Q: The target is a bacterial pyrimidine/purine nucleoside phosphorylase: MAERIQGVDVAMLGNIYLDGKVQSRSVFFADGSRKTLGVMLPGEYFFDVGDREVMEITAGAFEVQLPGETAWKPFPAGTSFELPPNTKYGIRCAEISQYLCSYYK

The starting binder is a nanobody: DVQLVESGGGLVQPGGSLRLSCAASGRTSRIYAMGWFRQAPGKEREFVVAINRDGNTKDAVSLEGRFTISRDNAKNTVYLQINSLRPEDTAVYYCASTRNVDEGGYFSRQLYDYWGQGTLVTVSS

In silico complex, binder last:
Amino acid sequence: MAERIQGVDVAMLGNIYLDGKVQSRSVFFADGSRKTLGVMLPGEYFFDVGDREVMEITAGAFEVQLPGETAWKPFPAGTSFELPPNTKYGIRCAEISQYLCSYYK
Amino acid sequence: DVQLVESGGGLVQPGGSLRLSCAASGRTSRIYAMGWFRQAPGKEREFVVAINRDGNTKDAVSLEGRFTISRDNAKNTVYLQINSLRPEDTAVYYCASTRNVDEGGYFSRQLYDYWGQGTLVTVSS
Repeated sequence: MAERIQGVDVAMLGNIYLDGKVQSRSVFFADGSRKTLGVMLPGEYFFDVGDREVMEITAGAFEVQLPGETAWKPFPAGTSFELPPNTKYGIRCAEISQYLCSYYK
Repeated sequence: DVQLVESGGGLVQPGGSLRLSCAASGRTSRIYAMGWFRQAPGKEREFVVAINRDGNTKDAVSLEGRFTISRDNAKNTVYLQINSLRPEDTAVYYCASTRNVDEGGYFSRQLYDYWGQGTLVTVSS
């Protein structure tokens, strides 16, 4: 995994979810696409999905309850998963963990 | 910190219109955007529409433009105009506010810091 993303616009203000327990930073590519670099504090969270997402785990580890499923699956750093549009999912971590989220219309 | 009070709910006929209000008070400097969600019986709370300080709006595509948000900055109040009401629009309508600027996330309940108590809209069948 590259240590840096090159040639992007970075939003000056972060995205603050759940009173700061989940935070992300939007970056915008020349083609108009958007990704977010996120950090989650230890905890269990449930999120809505708008556009289709691909989540790449960059540090730590998560367990994920994928849309429509009841089981929690492990996703350590270096793994990824996809979230269909207009769904809901659960995500949790026992240690501070990080991700890169890509959004597709 | 921030209090949100909805008003304007009630019983309406199919095809009718209704206007909801949401007044914000308290630490309103923490409000960058305000939005409306709704919750029908037995369903999860769903996004309807939001508007930020700049007047930019985001609406749920599935609602076909029947829901229009507007803002009175001087009164810290947003309004939801609901047109061509259908029985499926029966729900409790909630106002919510967020400090977050990136409108890409306004559809997400998890982005919102404060919530009102809701106002019931019933569309007779």

With residues numbered sequentially along each chain, how does it sit?

A: Mostly through CDR3. Binder Asn100 hydrogen-bonds to the backbone of target Ile16, while binder Asp102 hydrogen-bonds to target Ser26 and forms a salt bridge with Arg34. Binder Phe107, Arg109 and Gln110 gather around the target strand carrying Asp48, and binder Val101 and Leu111 rest on target Leu13 and Tyr17, respectively. In the framework, Glu44 touches target Lys88. All structures here, and all verdicts on whether binding rises, falls or holds, are computed rather than measured.

Q: Do D102S and F107K together make a better or a worse binder?

A: A worse one, by prediction, with no reliable pose. Serine gives up the charge that paired with target Arg34, and lysine replaces a ring lying over target Asp48, Val49 and Gly50. Either loss could be responsible.

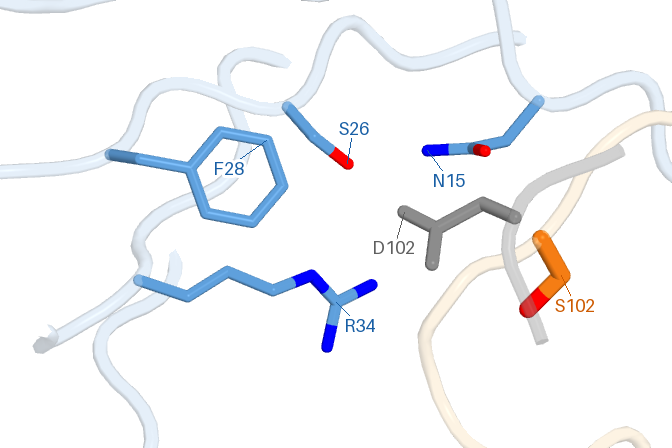
D102S laid onto the earlier pose near target Ser26 and Arg34, with the old side chain gray, the new one orange and target residues blue. These views use one predicted model apiece and draw its polar contacts as dashes; the text counts only contacts that most of the models share.

Q: Does the F107Y variant lose affinity?

A: No, it is predicted to gain affinity, and it becomes the parent sequence. Tyrosine keeps the ring against target Asp48, Val49 and Gly50, and its hydroxyl adds a hydrogen bond to target Glu53, which plausibly explains the gain.

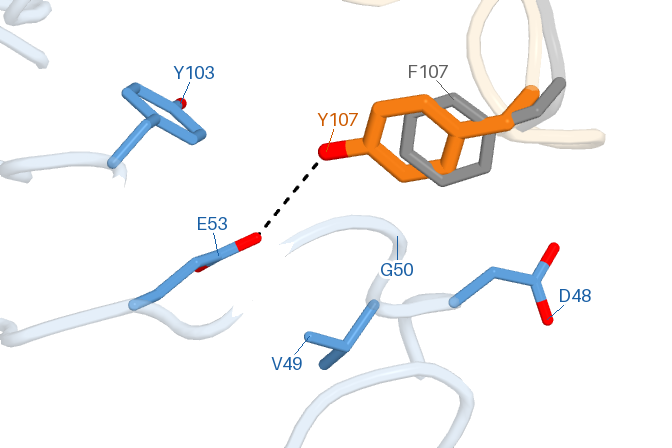
F107Y beside target Asp48, Val49, Gly50 and Glu53.

Q: Is the variant with S108P and Q110L worse than the parent sequence?

A: Yes, far worse in the prediction, and its placement is uncertain. Binder Ser108 only grazes the target, but Gln110 hydrogen-bonds to the backbone at target Leu18, Phe46 and Asp48. Leucine's side chain cannot make such bonds, and proline may distort the loop; their effects cannot be separated.

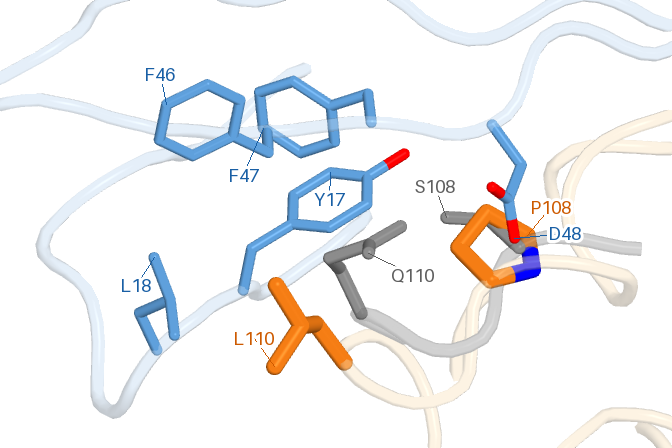
Q110L and S108P near target Tyr17, Leu18, Phe46, Phe47 and Asp48.

Q: D102S with L111I would impair recognition of the target. True?

A: True, predicted recognition is badly impaired, and no dependable pose emerges. Serine again removes the salt bridge to target Arg34, while isoleucine branches closer to the backbone than the leucine resting on target Tyr17. Both may contribute.

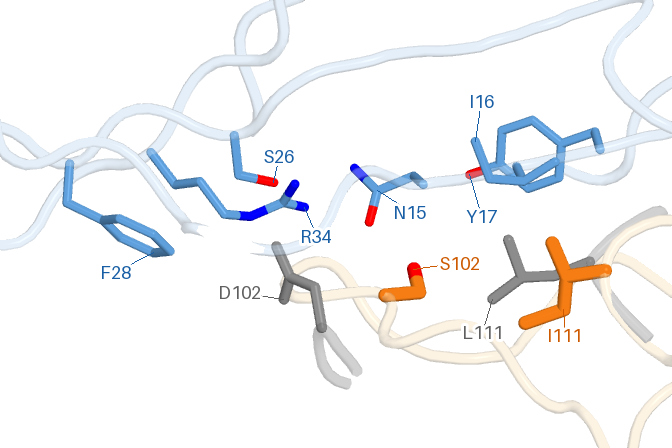
D102S and L111I near target Tyr17, Ser26 and Arg34.

Q: Should N56S be considered a gain-of-binding variant?

A: No, it is predicted to lose binding. Neither asparagine nor serine at this CDR2 position touches the target steadily, so the contacts do not explain the loss.

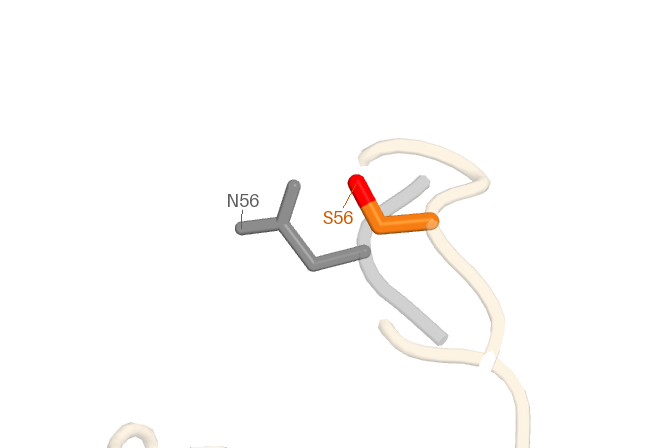
N56S, with no target residue close enough to be drawn.

Q: Tighter or looser binding after G104D and Y107G?

A: Much looser, as modelled, with no settled pose. Binder Gly104 only brushes target Arg34, so an aspartate might seem a natural partner. However, Y107G removes the whole ring covering target Asp48 to Gly50, and the aspartate cannot be judged apart from that.

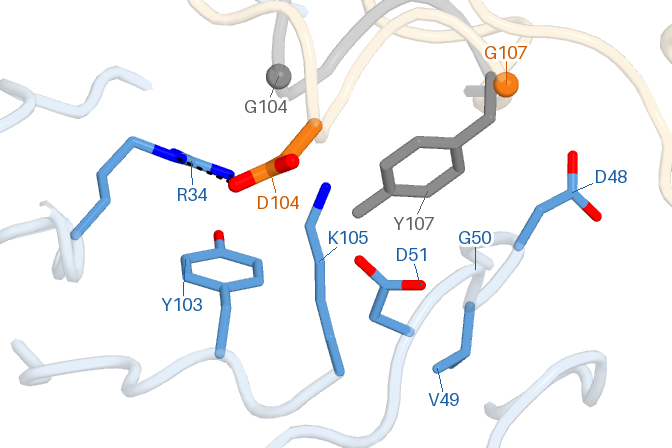
G104D and Y107G near target Arg34, Asp48, Val49 and Gly50.

Q: Do Y32N, N56S and Y112W together make a better or a worse binder?

A: A far better one, by prediction, and all three carry into the new parent sequence. None of these positions, in CDR1, CDR2 and CDR3 respectively, contacts the target steadily before or after. Elsewhere, binder Glu44 now forms a salt bridge with target Lys88 where it had merely touched. The effect may be indirect, through loop shape, and no single edit can take the credit. N56S alone was unfavorable.

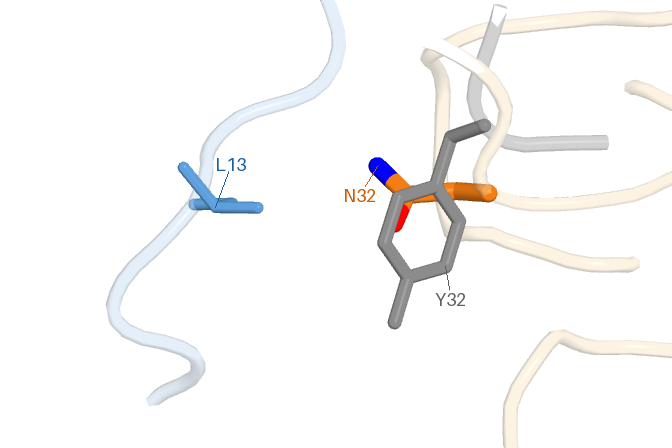
Y32N near target Leu13.

Q: Does the Y107R variant lose affinity?

A: Yes, predicted affinity drops. In this parent sequence, Tyr107 covers target Asp48, Val49 and Gly50, though its bond to Glu53 no longer appears. Arginine keeps only the Gly50 contact and hydrogen-bonds to target Asn86. Even with binder Glu103 newly touching target Phe28, that seems a poor trade for a broad, flat ring.

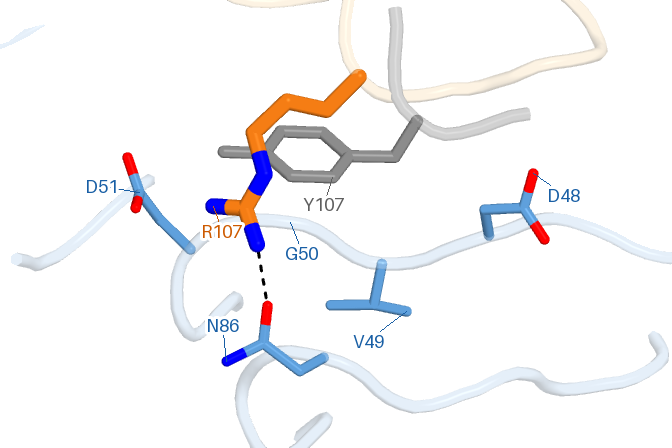
Y107R near target Asp48, Val49, Gly50 and Asn86.

Q: Is the variant with D102E and G104Y worse than the parent sequence?

A: No, it is predicted to be better, and it becomes the parent sequence. Binder Glu102 hydrogen-bonds to target Asn15 and Ser26 but lacks the aspartate's salt bridge to Arg34. Binder Tyr104 lies against target Phe28 and Arg34, where glycine made only glancing contact. An aromatic ring suits both a phenyl group and arginine's flat end, which may offset the lost charge pair.

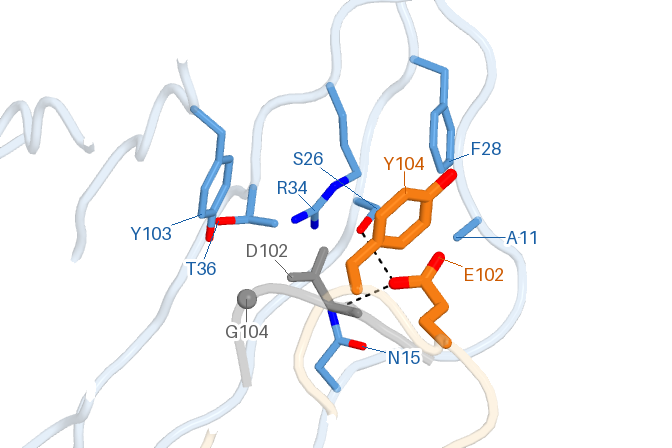
D102E and G104Y near target Asn15, Ser26, Phe28 and Arg34.

Q: E102D would impair recognition. True?

A: True, and severely in the prediction. Aspartate still hydrogen-bonds to target Asn15 and Ser26 and regains the Arg34 salt bridge, yet binder Tyr107 loses its contact with target Asp48, and Gln110 its bond to that residue's backbone. With Tyr104 present, the shorter side chain may pull the loop out of position.

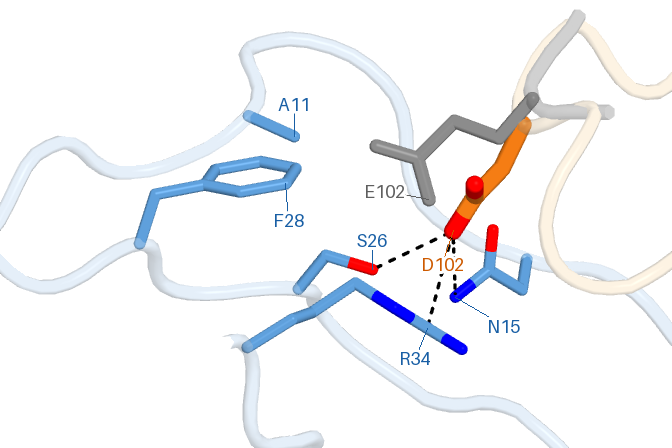
E102D near target Asn15, Ser26 and Arg34.

Q: Should N100Y with E102W and Y104F be considered a gain-of-binding variant?

A: No, it loses a great deal of predicted binding and has no trustworthy pose. Bulky rings replace binder Asn100 and Glu102, which hydrogen-bond to target Ile16, Asn15 and Ser26, while the ring at 104 loses its hydroxyl. Crowding and lost bonds are plausible causes, but no edit is isolated.

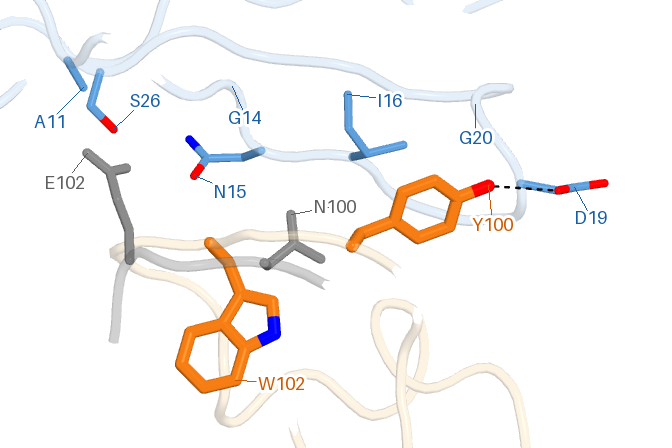
N100Y and E102W near target Asn15, Ile16 and Ser26.

Q: Tighter or looser after D54E?

A: Neither, really; predicted binding is about the same, and the parent sequence stays. The edit keeps the charge at a CDR2 position that has no steady target contact either way.

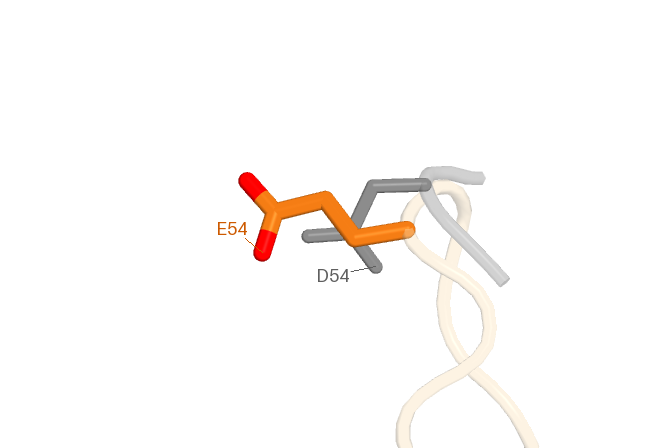
D54E, with no target residue near enough to be drawn.

Q: Do A33S and Y107V make a better or a worse binder?

A: A far worse one, as computed. Binder position 33, in CDR1, makes no lasting contact with either side chain. Valine at 107 only skims target Asp48 and Gly50 and loses Val49. Its short reach is a likely cause, though A33S may contribute.

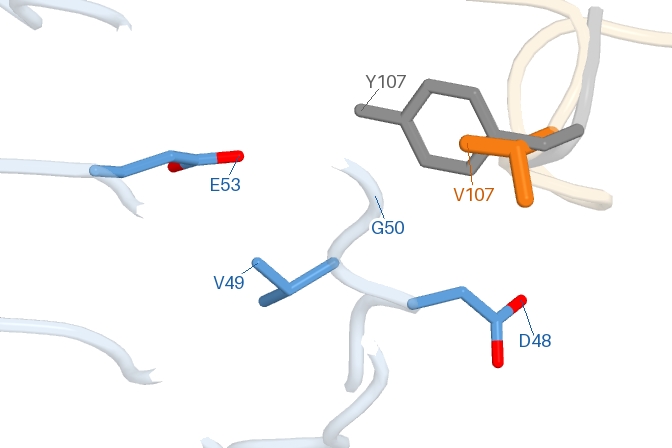
Y107V near target Asp48, Val49 and Gly50.

Q: Does the variant with A33V and E102D lose affinity?

A: Yes, a large loss is predicted. Binder Val33 makes no steady contact. Asp102 pairs with target Arg34 but drops the Ser26 bond, and binder Arg99 loses both its contact with target Ile16 and its salt bridge to Asp19. E102D alone is already very costly, so the role of A33V is unclear.

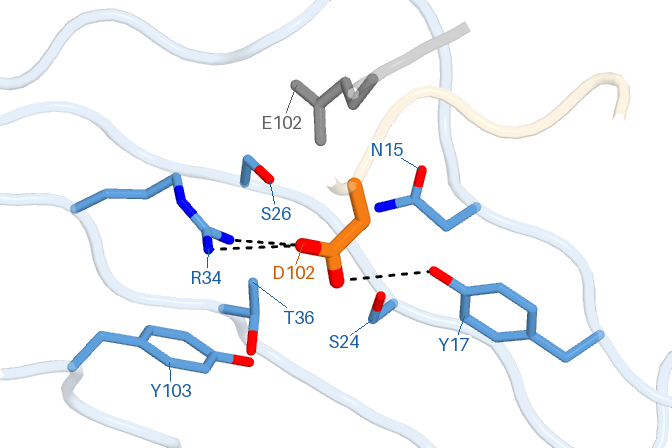
E102D near target Asn15, Tyr17, Ser26 and Arg34.

Q: Is the variant with N100V and Q110H worse than the parent sequence?

A: Yes, far worse by prediction, with no clear docking position. Both edits remove amides from residues that hydrogen-bond to the target backbone, Asn100 at target Ile16 and Gln110 at target Phe46 and Asp48. Valine has no polar group, and histidine has a different reach and shape, so either could matter.

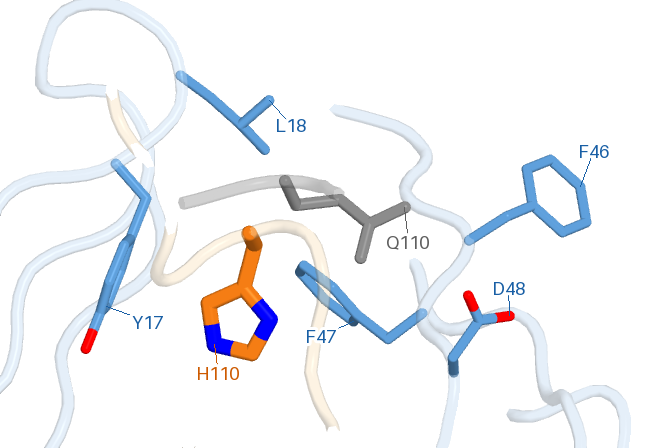
Q110H near target Leu18, Phe46, Phe47 and Asp48.

Q: N100H alone would impair recognition. True?

A: True, predicted recognition falls sharply, and the pose becomes uncertain. Histidine can form hydrogen bonds, but its ring probably does not fit where the compact asparagine meets the backbone of target Ile16.

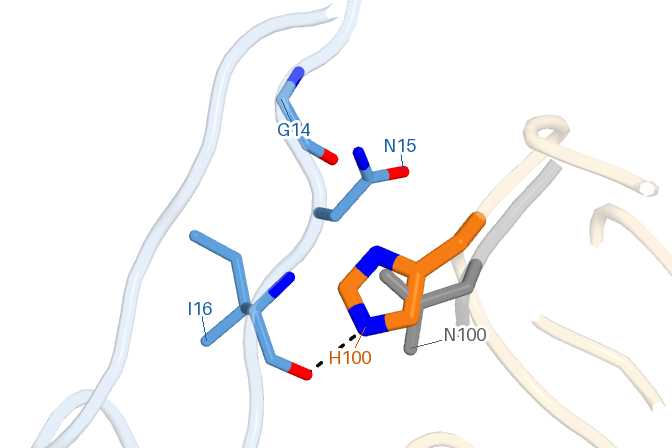
N100H near target Gly14, Asn15 and Ile16.

Q: Should Y104G be considered a gain-of-binding variant?

A: No, it loses much of its predicted binding, and no convincing pose remains. Glycine removes the ring from target Phe28 and Arg34. Earlier designs managed with Gly104 alongside Asp102, which suggests that Glu102 and Tyr104 depend on each other.

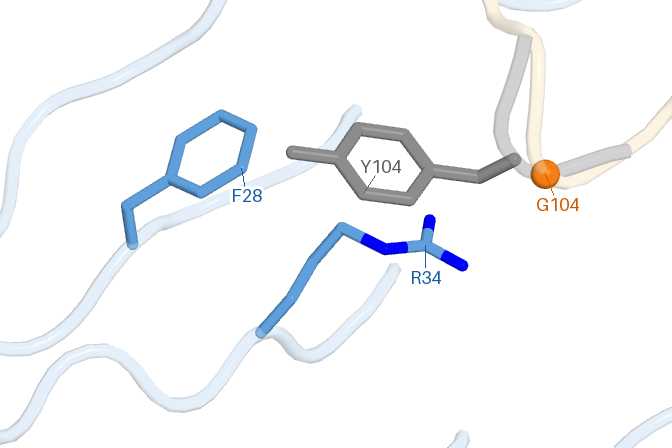
Y104G laid onto the earlier pose beside target Phe28 and Arg34.

Q: Tighter or looser after N52D and E102D?

A: Much looser, in the prediction. Binder position 52, in CDR2, has no steady contact before or after. Asp102 bonds to target Asn15 and Ser26 and pairs with Arg34, so the contacts do not explain the drop, but it matches the other variants that put aspartate alongside Tyr104.

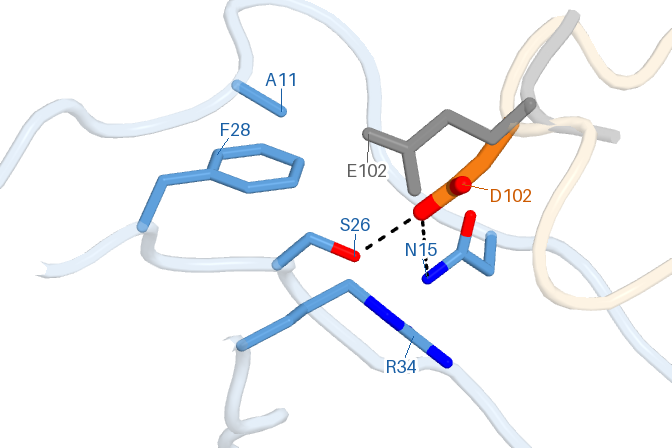
E102D beside target Asn15, Ser26, Phe28 and Arg34.

Q: Which design comes out best overall?

A: The one carrying Y32N, N56S, D102E, G104Y, F107Y and Y112W. It is predicted to bind far better than the starting design, with a confidently modelled interface.

Its sequence is: DVQLVESGGGLVQPGGSLRLSCAASGRTSRINAMGWFRQAPGKEREFVVAINRDGSTKDAVSLEGRFTISRDNAKNTVYLQINSLRPEDTAVYYCASTRNVEEYGYYSRQLWDYWGQGTLVTVSS

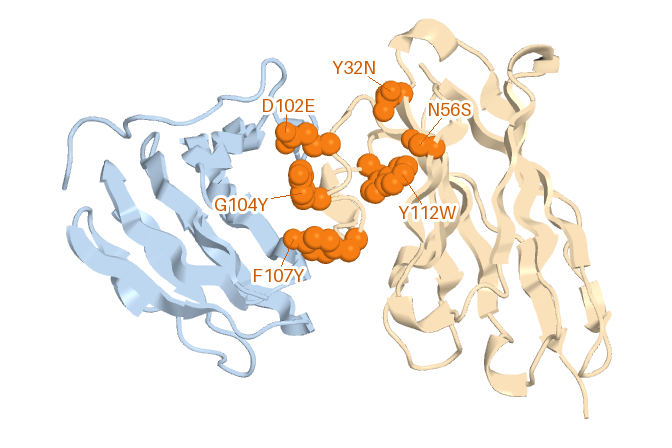
The final complex, with the target pale blue, the binder pale orange and the side chains that differ from the start as orange spheres.

Q: What does this target want from a binder?

A: The predictions favor a CDR3 that combines well-fitted polar side chains with aromatic rings. They favor compact Asn100 at the backbone of target Ile16, and Glu102 reaching target Asn15 and Ser26, paired with Tyr104 against target Phe28 and Arg34. Position 107 suits a ring, preferably tyrosine, over target Asp48 to Gly50. Gln110 bonds to the target backbone at Leu18, Phe46 and Asp48, though it was only ever changed alongside other edits.

Supporting these, binder Arg99 and Arg109 pair with target Asp19 and Asp48, and binder Val101 and Leu111 give nonpolar contact with target Leu13 and Tyr17. Binder Asn32, Ser56 and Trp112 are favored as a set, despite making no steady contact.

The predictions argue against bulk at 100, small or charged replacements for the ring at 107, and undoing either half of the Glu102 and Tyr104 pair, even when that restores a salt bridge.